A nanobody against a putative ferredoxin, side chain by side chain

The starting design is a 121-residue nanobody (VHH) that lies against its target, a putative ferredoxin, using both its CDR loops and part of its framework. All structures here are computed rather than measured, so every effect on binding is a prediction.

Target sequence: MTQGVTITVTGFGEIQAQEGERLVLALERGGVDMLHRCGGVARCTTCRVSFDEGEPDAMTVAEYDKLTEKGLLGTARLSCQIECAQGMSVTPLQTASSSGLEPGKAPAENIEPEPQWTTRPGSSTEG

Starting binder sequence: EVQLLESGGGEVQPGGSLRLSCAASGFTGSIDKMSWYRQAPGKQREWVSTITIKGFQNYAESVKGRFTISRDNAKNTLYLQMSSLRAEDTAVYYCAAVIFDYRIGLSELYWGQGTLVTVKP

Folding the sequences together gives this model.
């Protein structure tokens, strides 16, 4: 049985999601006009968010590599590569209304490409 | 118009110290998150450190223990205290900030122009 979780979205309020659900899908169902121009396969960064709280240490290799390529690693995450968990607080960094872009192909229910997992750079305690 | 302006770069000998600053202006709102990045000649831009509005700090492994990020919320200014500098720290250092603009109700990511740090061989 999938557990229900609450995601806080800056500027949009709280949304209800299922633990393990793709974050981009949960955001869209919750009323955020998310972009996913590549169809949720980590070939773009239009689904980018910033975590305020609850940022997972895990990230897919696809996410890591795309964020590195685009110079965003360390500041932004790709919501299409993230599974929901309780206590996440995120800020969307681009939306259809703010950008004027079409959202793109709807992402699949499960993370694509097939995830290979790594750890985000530099998790630490207060220095 | 939002602007991020870095300063404090210069030449330094190995083992030396520098303090970089990044002043943010031109917005009505709050700065959720600020980061330092760097780009050495011929290399990709790499992440150095991030500090959140609540003061949580994160560092790239290559700089942990040598660099300290801090922010002054009253001045909207980000700092990077660099010590024990090495030749491989030579790069242009960029400030980035996630800024919530009250007029829009959304956050955007902004970049500075960069400040050069040269550690002499």
């Amino acid at each position: 049985m999938t557990q229900g979780v609450t995601i806080t979205v800056t500027g949009f309020g709280e949304i209800q999601a299922q633990e393990g659900e793709r974050l981009v899908l949960a955001l869209e169902r919750g009323g955020v006009d998310m972009l996913h121009r590549c169809g949720g396969v980590a070939r773009c960064t239009t689904c980018r968010v910033s975590f305020d709280e609850g940022e997972p240490d895990a990230m897919t290799v696809a996410e890591y590599d795309k964020l590195t390529e685009k110079g965003l690693l360390g500041t932004a995450r790709l919501s299409c590569q993230i599974e929901c968990a309780q206590g996440m607080s995120v800020t969307p960094l681009q939306t259809a209304s703010s950008s004027g872009l079409e959202p793109g192909k709807a992402p699949a229910e499960n993370i694509e490409p097939e995830p290979q997992w790594t750890t985000r750079p530099g998790s630490s305690t207060e220095g | 118009e939002v602007q991020l302006l870095e300063s404090g770069g210069g030449e330094v000998q190995p083992g030396g110290s520098l303090r970089l600053s990044c002043a943010a202006s031109g917005f009505t709102g709050s700065i959720d998150k600020m980061s330092w990045y760097r780009q050495a000649p011929g290399k990709q831009r790499e992440w150095v450190s991030t500090i959140t509005i609540k003061g949580f700090q994160n560092y790239a492994e290559s700089v942990k223990g040598r660099f300290t990020i801090s922010r002054d919320n009253a001045k909207n200014t980000l700092y990077l205290q660099m010590s024990s500098l090495r030749a491989e720290d030579t790069a242009v250092y960029y400030c980035a900030a996630v800024i919530f603009d009250y007029r829009i109700g959304l956050s955007e990511l902004y970049w500075g122009q960069g400040t050069l740090v040269t550690v002499k061989p």

Residues are numbered sequentially along each chain, not by an antibody scheme. Binder residues S35, Y37 and T50 hydrogen bond to the target loop running from L72 to T75, and binder W47 rests against it. Binder K33 reaches both that loop and target strand residues S50 and F51. In CDR2, K54 forms a salt bridge with target E53, while in CDR3, V98 and F100 lie against target L93 and T10, respectively. Each variant is made from, and compared with, the best design so far, which we call the template.

The predicted verdict on S35H is greatly reduced binding. In the template, this CDR1 serine hydrogen bonds to target T75. With histidine, the binder has no reliable modeled position, possibly because the ring needs more room than the target loop allows.

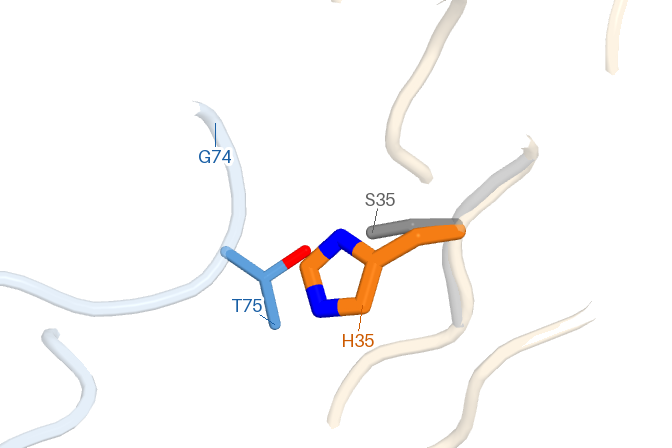
S35H is laid onto the template's pose near target G74 and T75, with the old side chain gray, the new one orange and target residues blue. Only one of the repeated predictions is pictured each time, with dashes for its possible hydrogen bonds; some don't hold up in repeat predictions, and the text doesn't count them.

Here is how S35Q fares: it is predicted to bind far worse. Glutamine can form hydrogen bonds, yet no convincing complex emerges when it replaces the serine beside target T75. Both replacements are polar and larger than serine, which suggests that size matters here.

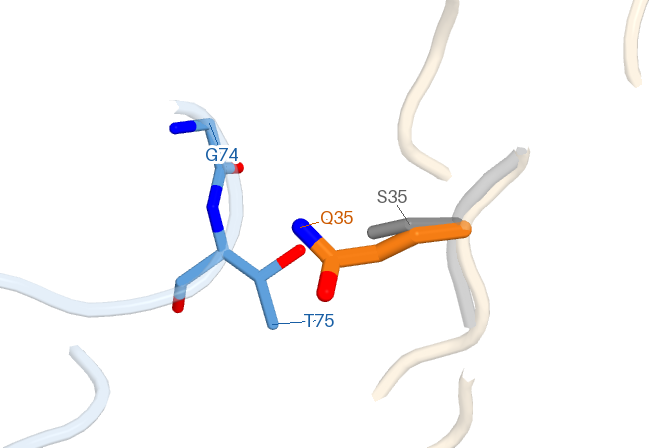
S35Q is laid onto the template's pose beside target G74 and T75.

After Q57I, the binder is expected to hold on about as tightly as the template does. This CDR2 glutamine only grazes target E126, and isoleucine makes no lasting contact, so there seems to be little to lose. The template stays as it is.

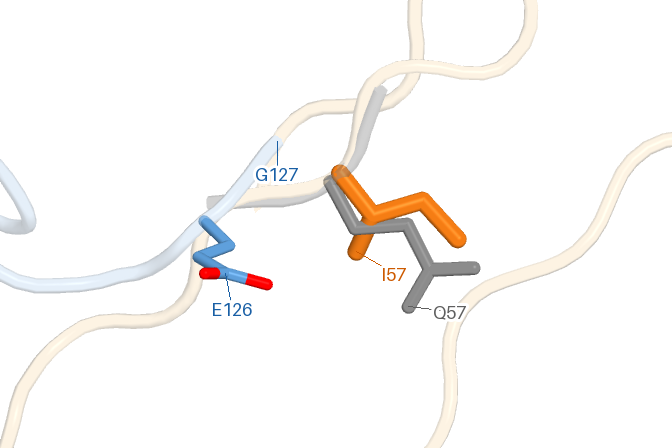
Q57I is shown with target E126 and G127.

The Q57H variant is predicted to associate with the target more readily than the template. Histidine brushes target E126 just as glutamine does, so the contacts do not explain the gain. Q57H is carried forward in the new template.

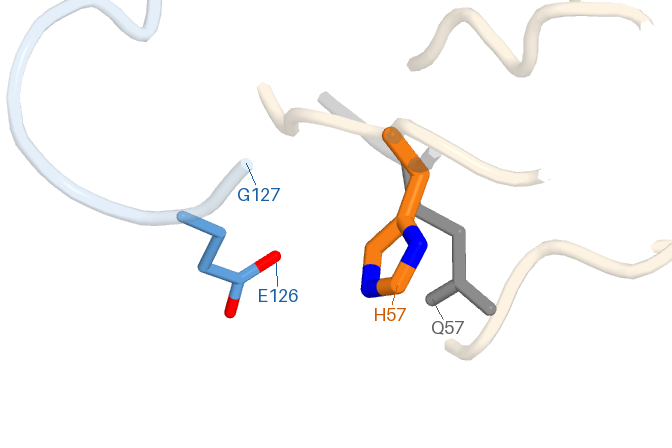
Q57H is shown with target E126 and G127.

For K33A, the computed verdict is a large loss of binding. This CDR1 lysine hydrogen bonds to target S50 and the backbone of target F51 and T75, and also leans on T75. Alanine has neither the reach nor the amino group for those bonds, and the binder cannot be placed with confidence.

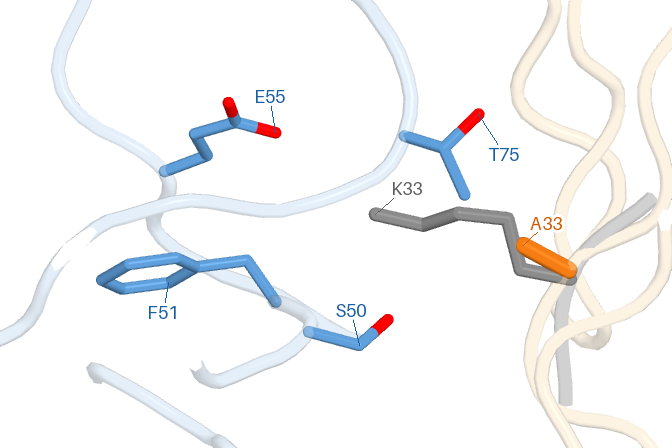
K33A is laid onto the template's pose with target S50, F51, E55 and T75.

Here is the result for K33L: it binds far worse in the model. Leucine retains some of lysine's hydrocarbon bulk, but its side chain cannot donate hydrogen bonds to target S50, F51 or T75. No dependable pose results, suggesting that packing alone is not enough.

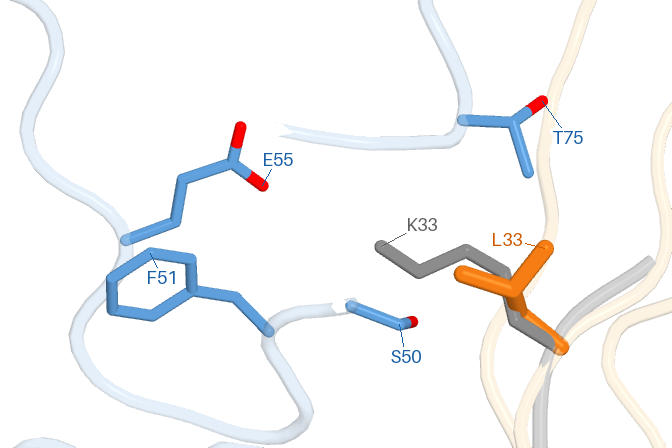
K33L is laid onto the template's pose with target S50, F51, E55 and T75.

After F56T/L106S, the binder is predicted to grip more loosely than the template. Binder F56, in CDR2, rests on target G127, whereas threonine finds no steady partner. Binder L106, in CDR3, lies against target S98, which serine scarcely reaches. Trading hydrophobic bulk for small polar groups plausibly costs packing, although we cannot divide the loss between the two replacements.

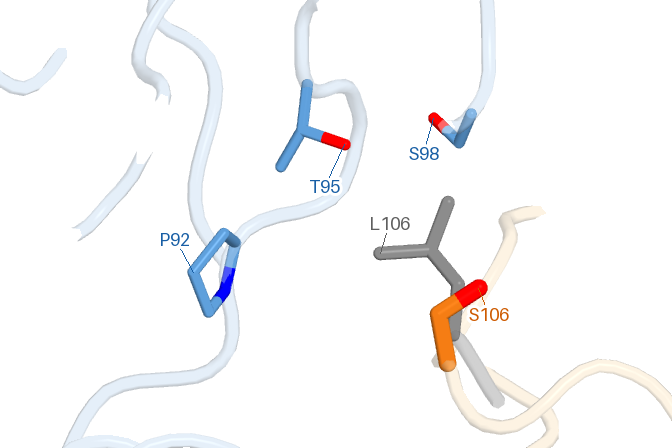
L106S is shown with target P92, T95 and S98.

The K33Y variant is expected to associate much less readily than the template. Tyrosine offers a hydroxyl, but on a rigid, uncharged ring, and the modeled complex becomes unreliable. It probably cannot reproduce the way a flexible lysine reaches target S50, F51 and T75 together.

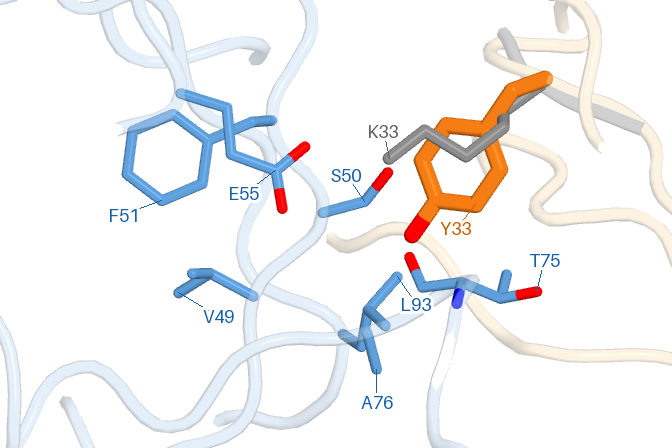
K33Y is laid onto the template's pose among target residues including S50, F51, E55 and T75.

The modeled verdict on S35T/F100I is reduced binding. Threonine keeps the hydrogen bond to target T75, while isoleucine gives up phenylalanine's light touch on target T10. The whole binder also shifts, and its V98 no longer rests on target S50. Either threonine's extra methyl group or the missing aromatic ring could be responsible. Notice that preserving a hydrogen bond does not guarantee preserving the fit around it.

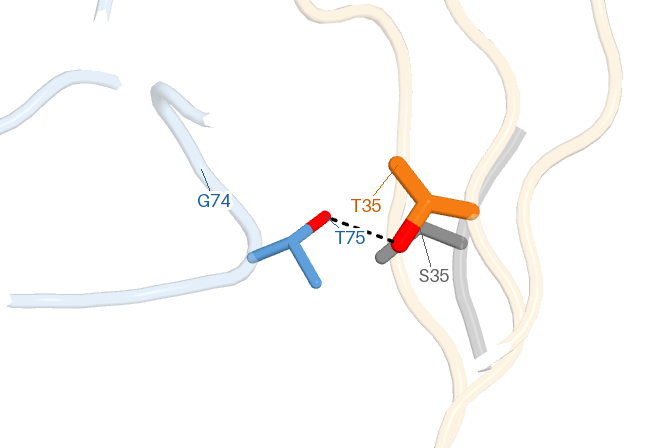
S35T is shown with target G74 and T75.

Here is how I53S/E108V fares: it is predicted to bind better. In CDR2, isoleucine has no steady contact, but serine hydrogen bonds to target D52, with a backbone hydrogen bond as well. In CDR3, E108 only grazes target L93, and valine makes no lasting contact. Elsewhere, binder K33 exchanges its bond to target S50 for a salt bridge with target E55, binder R45 gains a hydrogen bond to the backbone of target G71, and binder F100 settles against target G11. A small hydroxyl suits an aspartate, making I53S the likelier contributor, but the pair does not establish that. Both replacements join Q57H in the template.

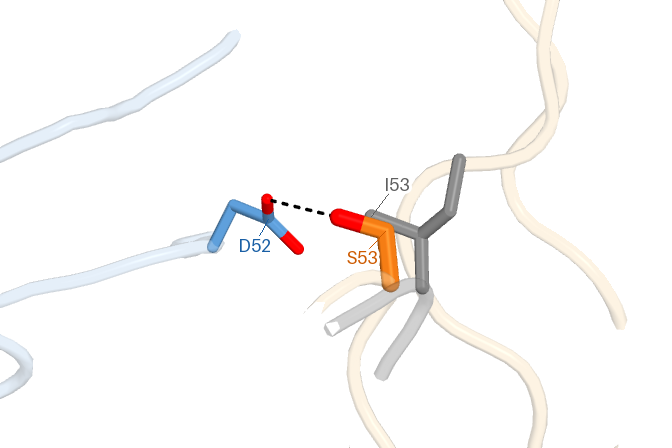
I53S is shown with target D52.

After G105A, the binder is expected to hold on more tightly than the template. This CDR3 glycine just brushes target F12, alanine has no steady contact, and binder L106 loses its packing against target P92. The contacts therefore do not explain the gain. Alanine restricts the backbone more than glycine and might steady the loop, though that is conjecture. G105A is carried forward.

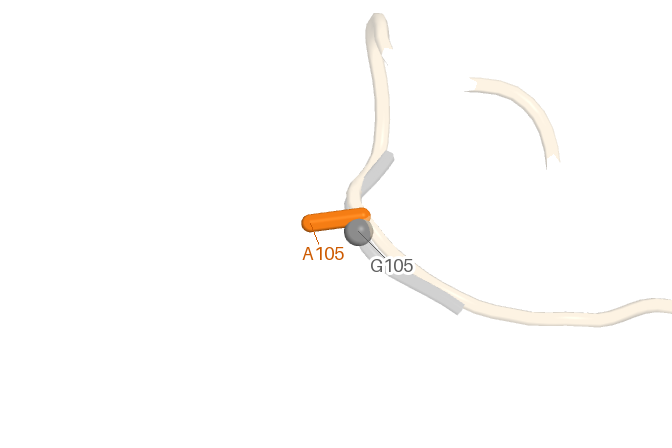
G105A is shown with no target residue close enough to draw.

The T52R variant is predicted to associate far less readily than the template. Arginine might seem a natural partner for an acidic patch, but where the CDR2 threonine sits against target D52, arginine only skims target F51 and D52. Binder S53 loses its backbone hydrogen bond with target D52, and binder K33 loses both its salt bridge to target E55 and its packing against target T75. K33 does regain target S50, and binder F56 and L106 pick up target G127 and P92, evidently without compensating. The long side chain probably disrupts a close local fit.

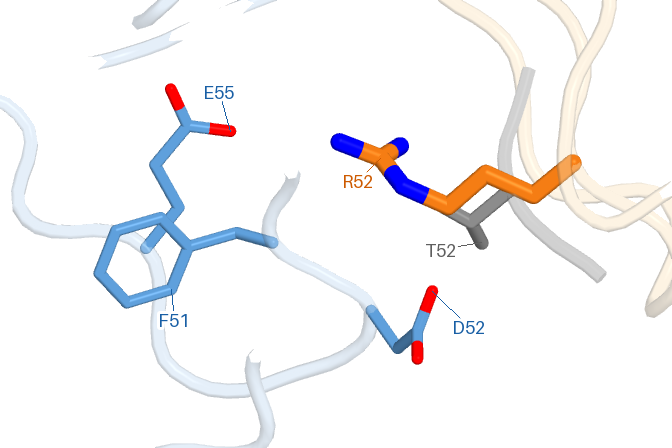
T52R is shown with target F51, D52 and E55.

The computed verdict on V98Y is sharply reduced binding. This CDR3 valine nestles against target S50 and L93, and with tyrosine the binder's placement becomes uncertain. The ring may simply be too large for that space.

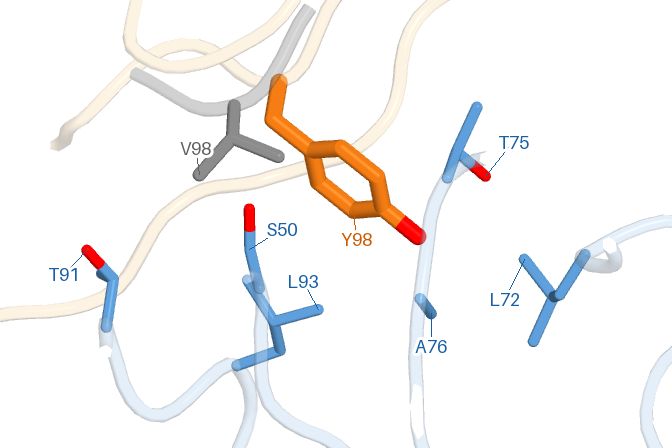
V98Y is shown with target S50, L72, T75, A76, T91 and L93.

Here is the result for V98S/S107V: predicted binding is far worse. One replacement removes the nonpolar group lying against target S50 and L93, and the other removes a CDR3 serine that touches and hydrogen bonds to target T91. No trustworthy pose remains. Each site plausibly receives unsuitable chemistry, but their separate costs are unknown.

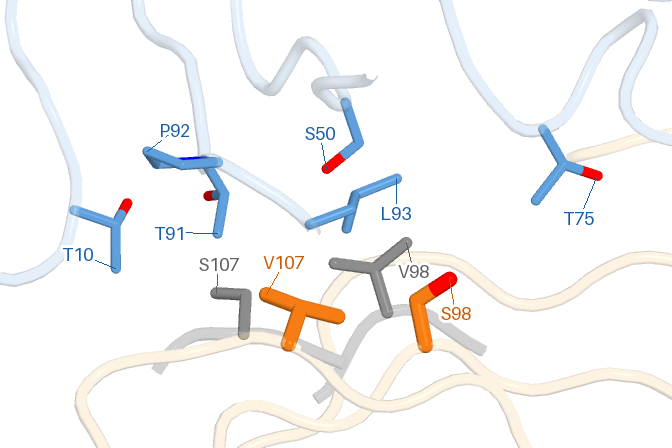
V98S/S107V is shown with target T10, S50, T75, T91, P92 and L93.

After Y59G/F100V, the binder is expected to hold on much more loosely than the template. Binder position 59, in CDR2, only grazes target G122 with either residue. Binder F100 covers target T10 and G11, whereas valine hardly reaches T10, and the bond from binder R45 to target G71 also disappears. Lost aromatic packing is a reasonable explanation, although glycine could also loosen CDR2 from within.

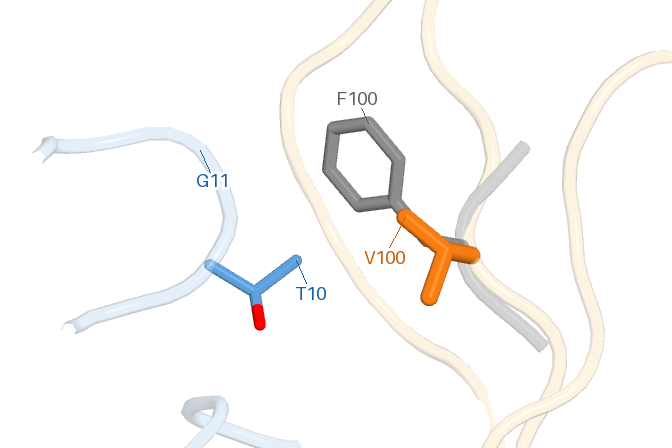
F100V is shown with target T10 and G11.

The S53N variant is predicted to associate less readily than the template. Asparagine keeps none of serine's hydrogen bonding to target D52, and binder T52 loses its packing there too. Binder K33 switches from target E55 back to target S50, and binder R45 releases target G71. Because position 53 changes alone here, we have firmer grounds to infer that serine supports this network.

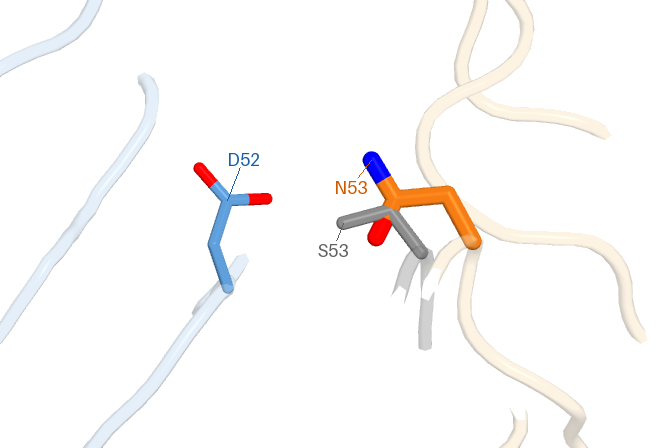
S53N is shown with target D52.

The predicted verdict on K33L, now made in the updated template, is again a large loss of binding. Here lysine forms a salt bridge with target E55, bonds to the backbone of target F51 and rests on target T75. Leucine can supply neither polar interaction, which may be why the binder again has no reliable placement.

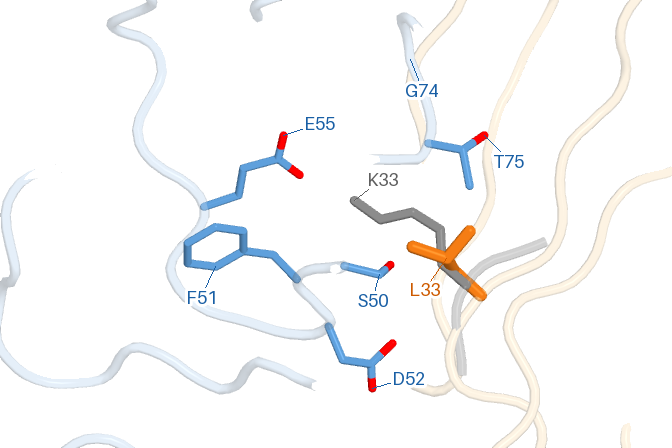
K33L is laid onto the template's pose with target S50, F51, D52, E55, G74 and T75.

Here is how K33I fares: it too is predicted to bind far worse. Isoleucine branches differently from leucine but likewise offers no charge for target E55 and no side-chain donor for target F51, and no credible complex forms. Small, aliphatic and aromatic replacements all point toward a need for lysine's combination of reach and positive charge.

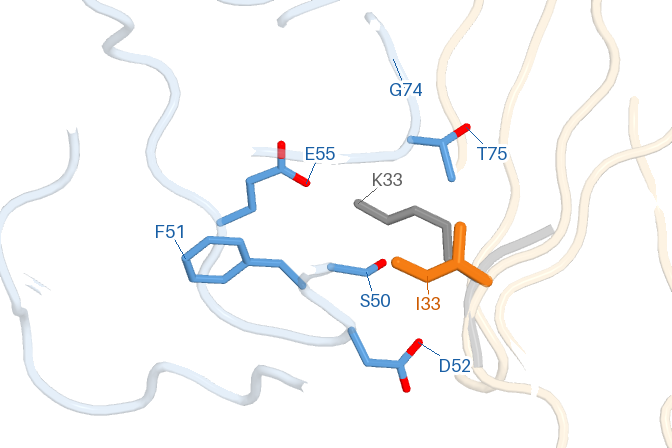
K33I is laid onto the template's pose with target S50, F51, D52, E55, G74 and T75.

The best design overall is I53S/Q57H/G105A/E108V. It is predicted to bind far better than the starting design, and its interface is modeled with confidence.

Final binder sequence: EVQLLESGGGEVQPGGSLRLSCAASGFTGSIDKMSWYRQAPGKQREWVSTITSKGFHNYAESVKGRFTISRDNAKNTLYLQMSSLRAEDTAVYYCAAVIFDYRIALSVLYWGQGTLVTVKP

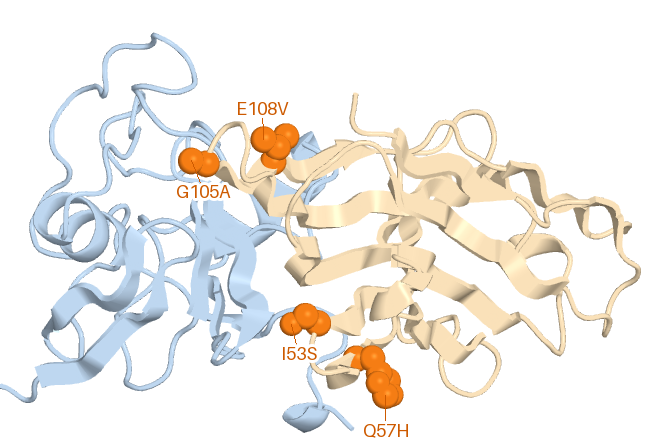
The whole final complex is shown with the target pale blue, the binder pale orange and the side chains that differ from the start as orange spheres.

What, then, does this target want from a binder? In CDR1, the predictions favor lysine at 33, linking target F51, E55 and T75, and a small serine at 35 beside target T75. Binder Y37, R45, W47 and T50 also engage the target loop from G71 to T75, and binder K54 pairs with target E53, although no variant tests these positions. Facing target D52, the predictions favor compact hydroxyl-bearing residues, threonine at 52 and serine at 53.

In CDR3, they favor valine at 98 against target S50 and L93. Evidence from paired replacements also supports keeping an aromatic ring at 100, serine at 107 and hydrophobic bulk at 106 and at CDR2 position 56. Histidine at 57 and alanine at 105 improve predicted binding without a clear contact explanation, while valine at 108 is carried along with no separate test. The changes to avoid, by these predictions, are removing the charge at 33, adding bulk at 35, 53 or 98, and placing arginine at 52 merely because the nearby target surface is acidic.